Researcher: The target is a prohead protease, possibly a single domain of it, and the binder is a helical minibinder of 86 residues.

Target sequence: MNLLNKLILETLTPLGVPVGFQKYSGQALTYITFHEYLQTGEEFEDDGEAFTGHYIQVDVWSKSDYSTLVAGIKQALKNAGFNRLDEADLYEPDTALYHKGIKFYYLEPKEV

Starting binder: DELERILKFYEKARKKFAKKGEMWLEIFENAAKVLVKRMKAVGLDSPESQKKFLRLLQKMARIVERKMERDERRQARRRRRRRGRQ

Where does the binder sit?

Modeller: Across several target strands and their neighbouring loops. Binder helix 2 runs past the target's Asn83, Leu107, Pro109 and Val112. Helix 3 covers the target's Phe51 and faces its acidic Glu42, Glu43 and Glu45. These structures are models, and every effect on binding is computed from them rather than measured. Each step is compared with the template, meaning the best design so far.

Researcher: What would you expect R66H to do to binding strength?

Modeller: Probably weaken it, by the prediction, so Arg66 stays. From binder helix 3, this arginine forms salt bridges with the target's Glu42 and Glu43, whereas histidine makes no lasting contact. Being shorter and mostly uncharged, histidine is presumably a poor partner for those acids.

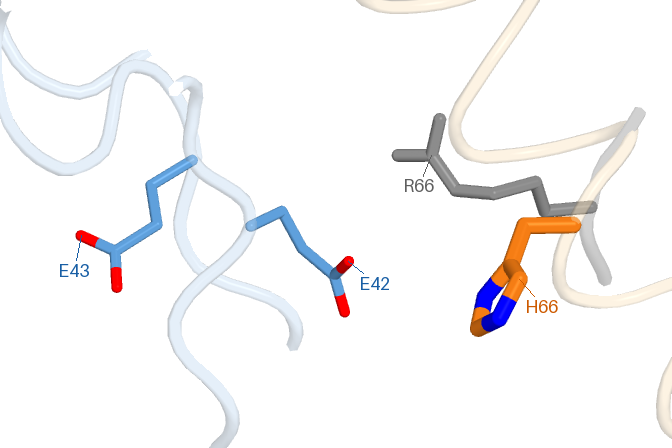
R66H beside target Glu42 and Glu43, with the old side chain gray, the new one orange and target residues blue. Throughout, dashed lines are the polar contacts of just the one model drawn; the description keeps to bonds found in a majority of the models.

Researcher: Does M39Y leave the target bound more firmly than the template does?

Modeller: No, less firmly in the model, and Met39 is kept. Methionine and tyrosine at this helix 2 position each rest against the target's Val112, so the contacts don't explain the loss. A rigid ring may fit less easily than a flexible chain.

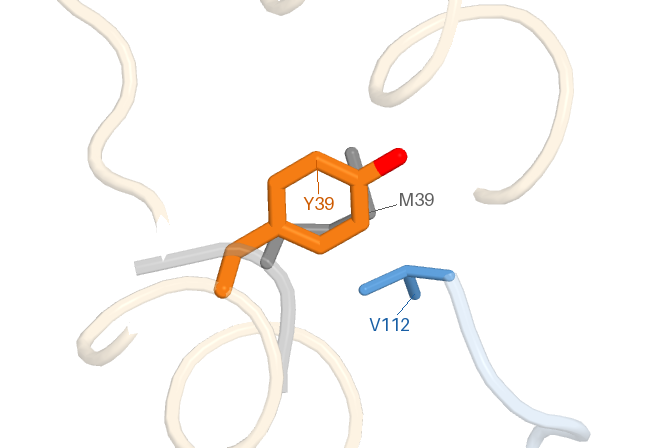
M39Y beside target Val112.

Researcher: Were the binder to carry N30V+L56I, how would it fare?

Modeller: It is predicted to fare far worse than the template, which stands. Binder Asn30, on helix 2, lies against the target's Gly81 and hydrogen-bonds to its Asn83, while binder Leu56, on helix 3, meets target Phe51. The variant cannot be placed reliably, so its contacts are unknown. Valine has no side-chain hydrogen bonding, and both new residues branch close to the backbone, but neither substitution can be singled out.

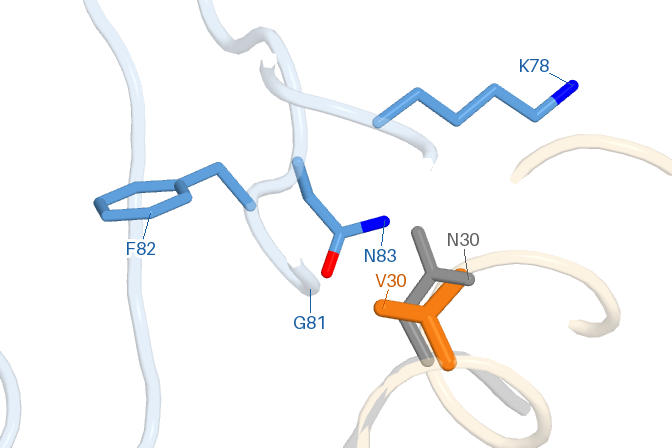
N30V near target Lys78, Gly81, Phe82 and Asn83.

Researcher: Does V34I+K52I make a better or a worse binder?

Modeller: A worse one, as computed, and neither is kept. On helix 2, Val34 touches the target's Tyr106 and Pro109; isoleucine trades Pro109 for Glu108. On helix 3, Lys52 hydrogen-bonds to the backbone of target Val112, which an isoleucine side chain cannot do, and contact there lapses. Elsewhere, binder Arg55 and Lys59 gain salt bridges to target Asp46 while other packing is lost. The interface seems to shift, and either substitution could be responsible.

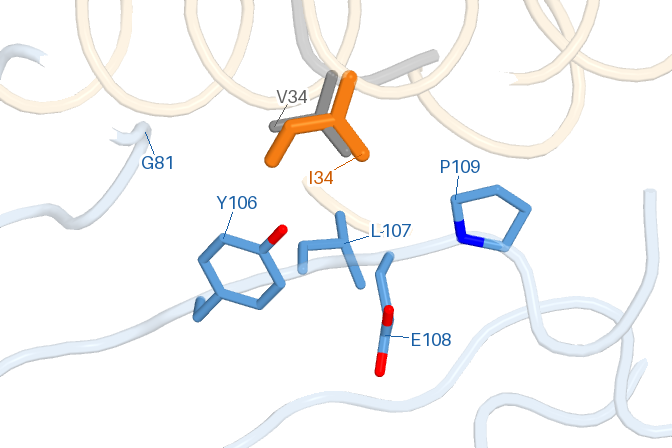
V34I near target Tyr106, Glu108 and Pro109.

Researcher: What should I27M+R38K do to binding, if anything?

Modeller: Probably strengthen it, according to the model, and this pair enters the template. Both sit on helix 2. Met27 keeps isoleucine's contact with target Asn83 and also reaches Tyr105. Lys38 keeps arginine's packing against target Pro109 and Val112 and its hydrogen bond to the Pro109 backbone, adding a bond to the backbone of Lys110. Binder Lys59 also gains a salt bridge to target Glu43. Flexible side chains may settle better here, though the credit can't be divided between the substitutions.

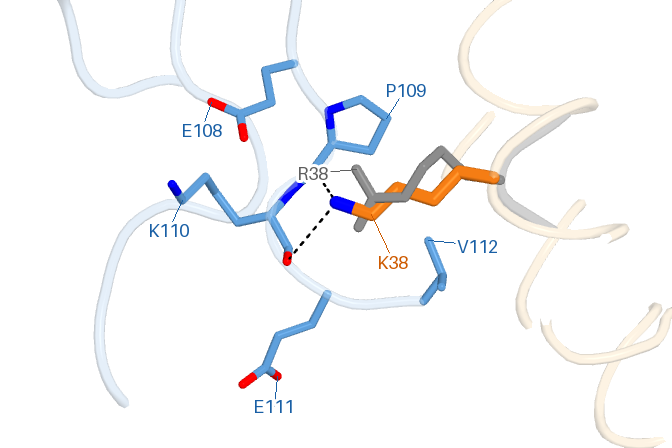
R38K beside target Pro109, Lys110 and Val112.

Researcher: Is the target held more firmly with Y10E+I63T?

Modeller: No, the predicted hold is weaker, so the template is unchanged. Position 10, on binder helix 1, has no persistent target contact either way. Ile63, on helix 3, nestles among the target's Glu42, Glu43, Phe51 and Leu107. The smaller, polar threonine loses Glu43 and Phe51, and binder Lys59 loses its bridge to Glu43. Poorer packing is a plausible cause, although Y10E could affect the binder's own fold.

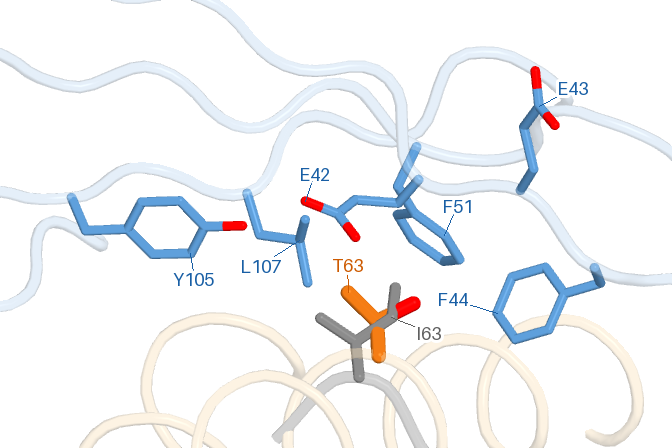
I63T among target Glu42, Glu43, Phe51 and Leu107.

Researcher: How would a binder carrying Q75R compare?

Modeller: Likely on par with the template, so Gln75 stays. This position is farther along binder helix 3, where neither glutamine nor arginine engages the target in the model. The added charge apparently finds no partner.

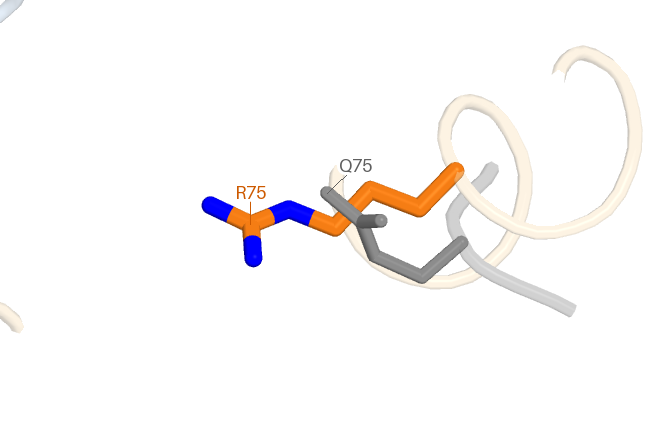
Q75R, with no target residue close enough to be drawn.

Researcher: Is the binder better or worse with R55I?

Modeller: Neither; it is predicted to stay comparable, and Arg55 is retained. Isoleucine removes this helix 3 residue's salt bridge to target Glu45 and makes no stable contact of its own. Binder Lys59 also loses its bridge to target Glu43. Such pairs may be worth little overall, since water competes for charged groups.

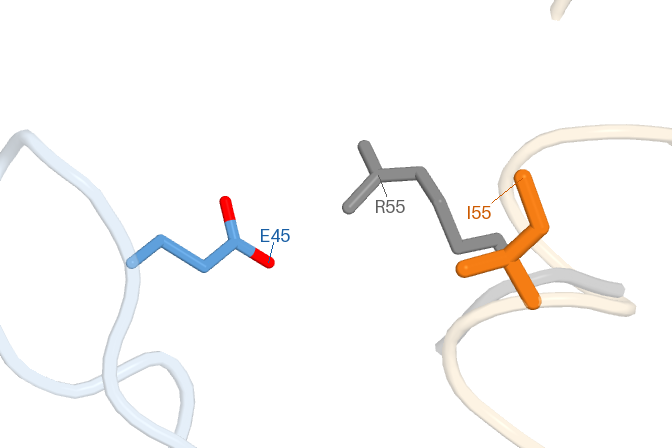
R55I beside target Glu45.

Researcher: What effect on binding would you expect from I63L?

Modeller: A large predicted weakening, so Ile63 stays. Leucine still touches the target's Glu42, Phe51 and Leu107, but exchanges Glu43 for Phe44. Its neighbours rearrange too: binder Lys59 leaves target Glu43 for Phe44 and Asp46, and binder Arg55 loses target Glu45. Leucine and isoleucine have the same size, which suggests that the position of the branch matters for seating helix 3.

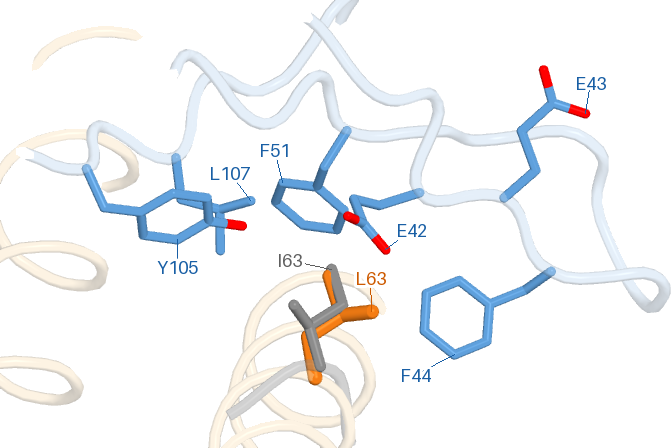
I63L among target Glu42, Glu43, Phe44, Phe51 and Leu107.

Researcher: Does R66K give a firmer hold than the template?

Modeller: No, about as firm in the prediction, and Arg66 remains. Lysine gives up the salt bridge to target Glu42 but keeps the one to Glu43. Taken with the histidine step, this suggests that a positive charge reaching Glu43 is what matters here.

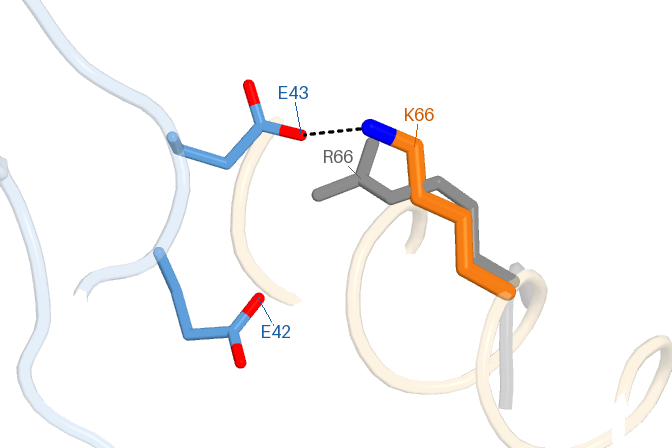
R66K beside target Glu42 and Glu43.

Researcher: If the binder carried A31N, how would it fare?

Modeller: Likely better, by the computation, and it becomes the template. Ala31, on helix 2, touches target Leu107. Asparagine preserves that contact and adds a hydrogen bond to target Asn83. Next door, binder Asn30 gains a bond to the backbone of target Lys78, although binder Met27 loses target Tyr105. The gain plausibly comes from a fuller hydrogen-bond network, to which alanine's methyl group could add nothing.

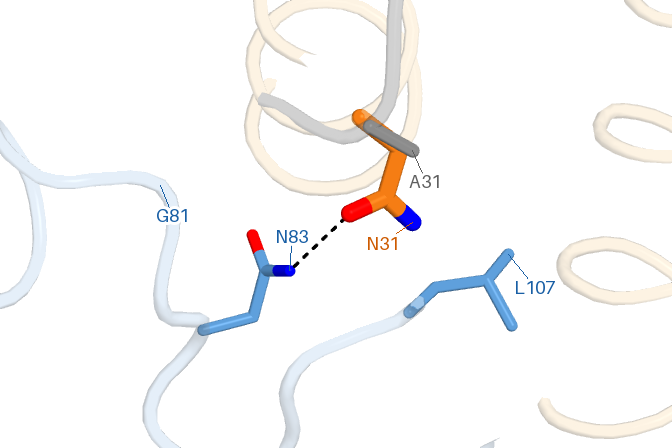
A31N near target Gly81, Asn83 and Leu107.

Researcher: Does N30A+I63V turn this into a better or a worse binder?

Modeller: A worse binder in the model, so both are dropped. Binder Asn30 hydrogen-bonds to target Asn83 and to the backbone of Lys78 and Phe82; alanine only grazes Gly81 and Asn83. At binder position 63, valine is a carbon short of isoleucine and loses target Glu43 and Phe51. Either loss could explain the result, and new packing by binder Met27 and Arg62 apparently doesn't compensate.

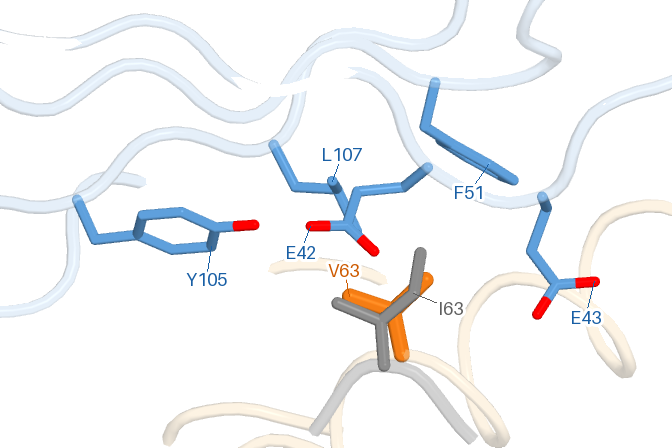
I63V among target Glu42, Glu43, Phe51 and Leu107.

Researcher: What is V34L likely to do to binding strength?

Modeller: It is expected to weaken it, and Val34 stays. Valine fits among the target's Gly81, Tyr106 and Pro109, while leucine retains only Tyr106. Isoleucine also lost Pro109 in the earlier paired step, so this spot seems to suit a compact side chain.

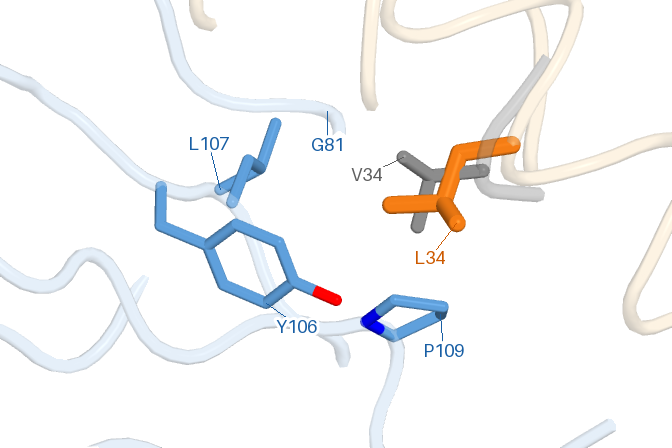
V34L near target Gly81, Tyr106 and Pro109.

Researcher: Would L35K+I63K leave the target more firmly bound?

Modeller: No, far less firmly, as predicted, and the template stands. Leu35, on binder helix 2, lies against target Phe51 and Pro109, and binder Ile63 meets that same Phe51. With the lysines, no dependable bound arrangement emerges. Burying charges on this nonpolar patch is probably costly, even with acids nearby, but each lysine's share is unknown.

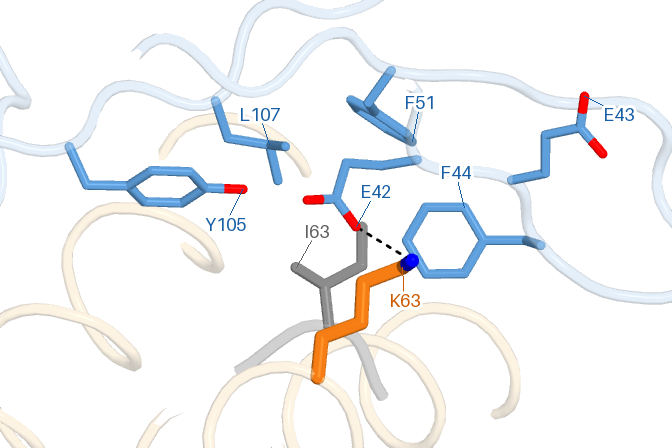
I63K near target Glu42, Glu43, Phe51 and Leu107.

Researcher: With L56Y, how would the binder do against the target?

Modeller: Likely about as well as the template, which keeps Leu56. In the model, leucine touches target Phe51, and tyrosine extends that to Glu45, Ala50 and Val112. There appears to be room for a ring, but the wider contact brings no clear benefit, for reasons the contacts don't reveal.

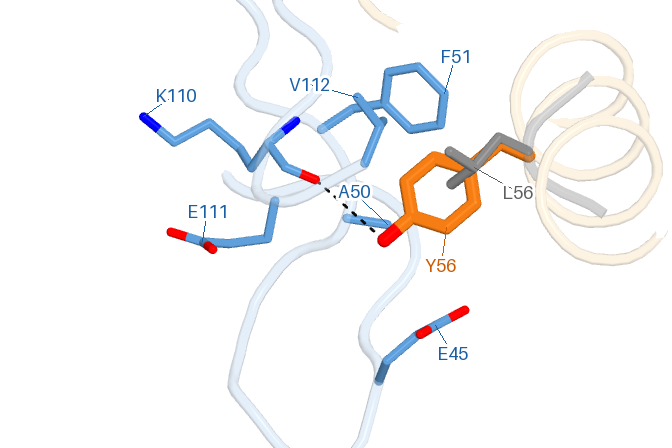
L56Y near target Glu45, Ala50, Phe51 and Val112.

Researcher: Does L35M+I63K make the binder better or worse?

Modeller: Far worse, by prediction, and neither is carried forward. The variant has no trustworthy placement, so what becomes of the packing around target Phe51 is unclear. Methionine keeps binder position 35 nonpolar, yet the outcome resembles that of the lysine pair. This casts suspicion on the shared I63K, without isolating it or clearing L35M.

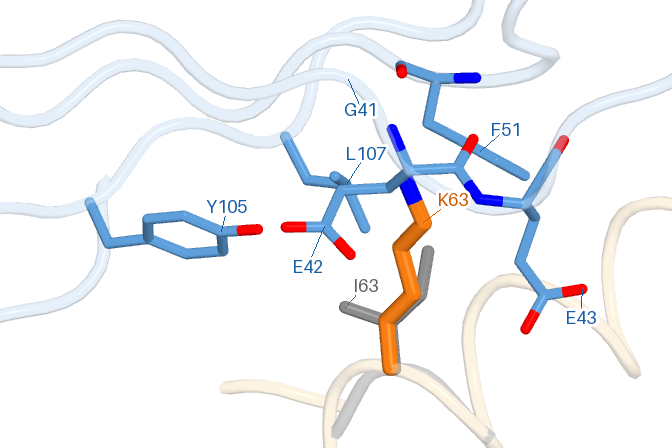
I63K, with the variant laid onto the earlier design's pose, near target Glu42, Glu43, Phe51 and Leu107.

Researcher: How would you expect L35F to affect binding?

Modeller: The model says it probably weakens it greatly, so Leu35 is kept. Phenylalanine touches target Phe51 and Pro109 just as leucine does, but binder Val34 loses Pro109. That change hardly accounts for so large a drop. The bulkier ring may crowd a closely fitted part of the interface.

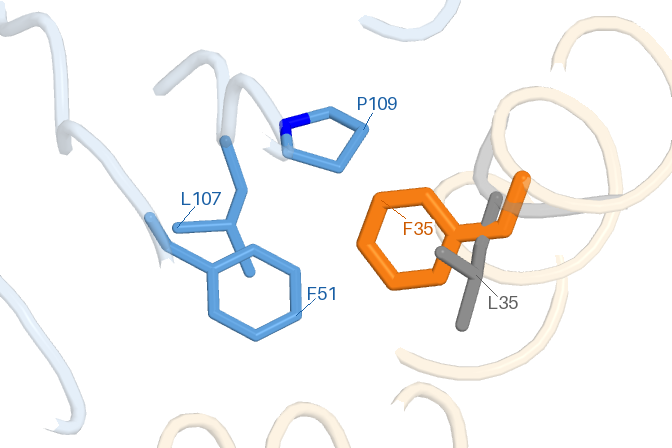
L35F beside target Phe51, Leu107 and Pro109.

Researcher: Is the target bound more firmly with N30Q?

Modeller: No, less firmly as modelled, and Asn30 stays. Glutamine offers the same amide on a longer chain, yet it loses the hydrogen bonds to target Lys78, Phe82 and Asn83, and merely brushes Lys78, Gly81 and Asn83. Binder Lys59 also loses its salt bridge to target Glu45. The site seems to need an amide at asparagine's reach, consistent with the paired steps containing valine and alanine.

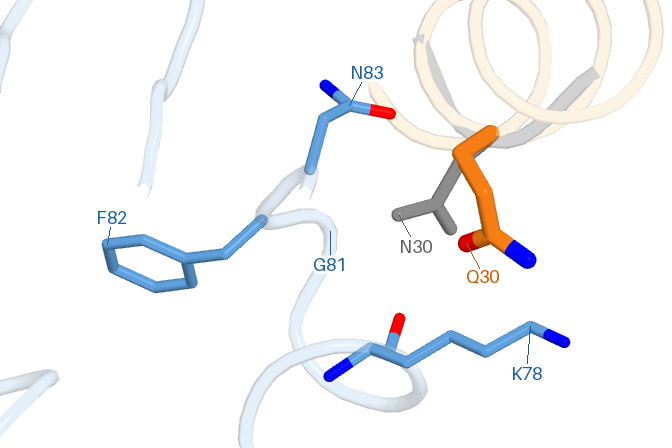
N30Q near target Lys78, Gly81, Phe82 and Asn83.

Researcher: Which design is best overall?

Modeller: The one carrying I27M+A31N+R38K. It is predicted to bind far better than the starting design, and its interface is modelled with confidence.

Final binder: DELERILKFYEKARKKFAKKGEMWLEMFENNAKVLVKKMKAVGLDSPESQKKFLRLLQKMARIVERKMERDERRQARRRRRRRGRQ

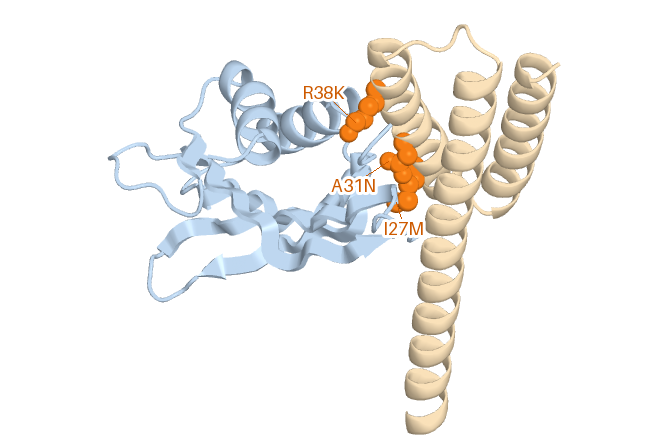
The whole final complex, with the target pale blue, the binder pale orange and the side chains changed by I27M+A31N+R38K as orange spheres.

Researcher: What does this target want from a binder?

Modeller: The predictions favor a closely fitted nonpolar centre: binder Val34, Leu35 and Ile63 over the patch formed by target Phe51, Tyr106, Leu107 and Pro109. Beside it, they favor short amides, binder Asn30 and Asn31, hydrogen-bonding to target Asn83 and the nearby backbone. Binder Met27 and Lys38 are favored as a pair, with the lysine bonding to the target's terminal loop, where binder Met39 and Lys52 also sit. Binder position 66 suits arginine or lysine reaching target Glu43, while positions 55, 56 and 75 tolerate the substitutions tried.

They argue against larger side chains at binder positions 34 and 35, tyrosine at 39, a different length at 30, losing the charge at 66, and putting charge into the nonpolar centre. Shape appears to matter as much as chemical class there, so even leucine in place of Ile63 is best avoided.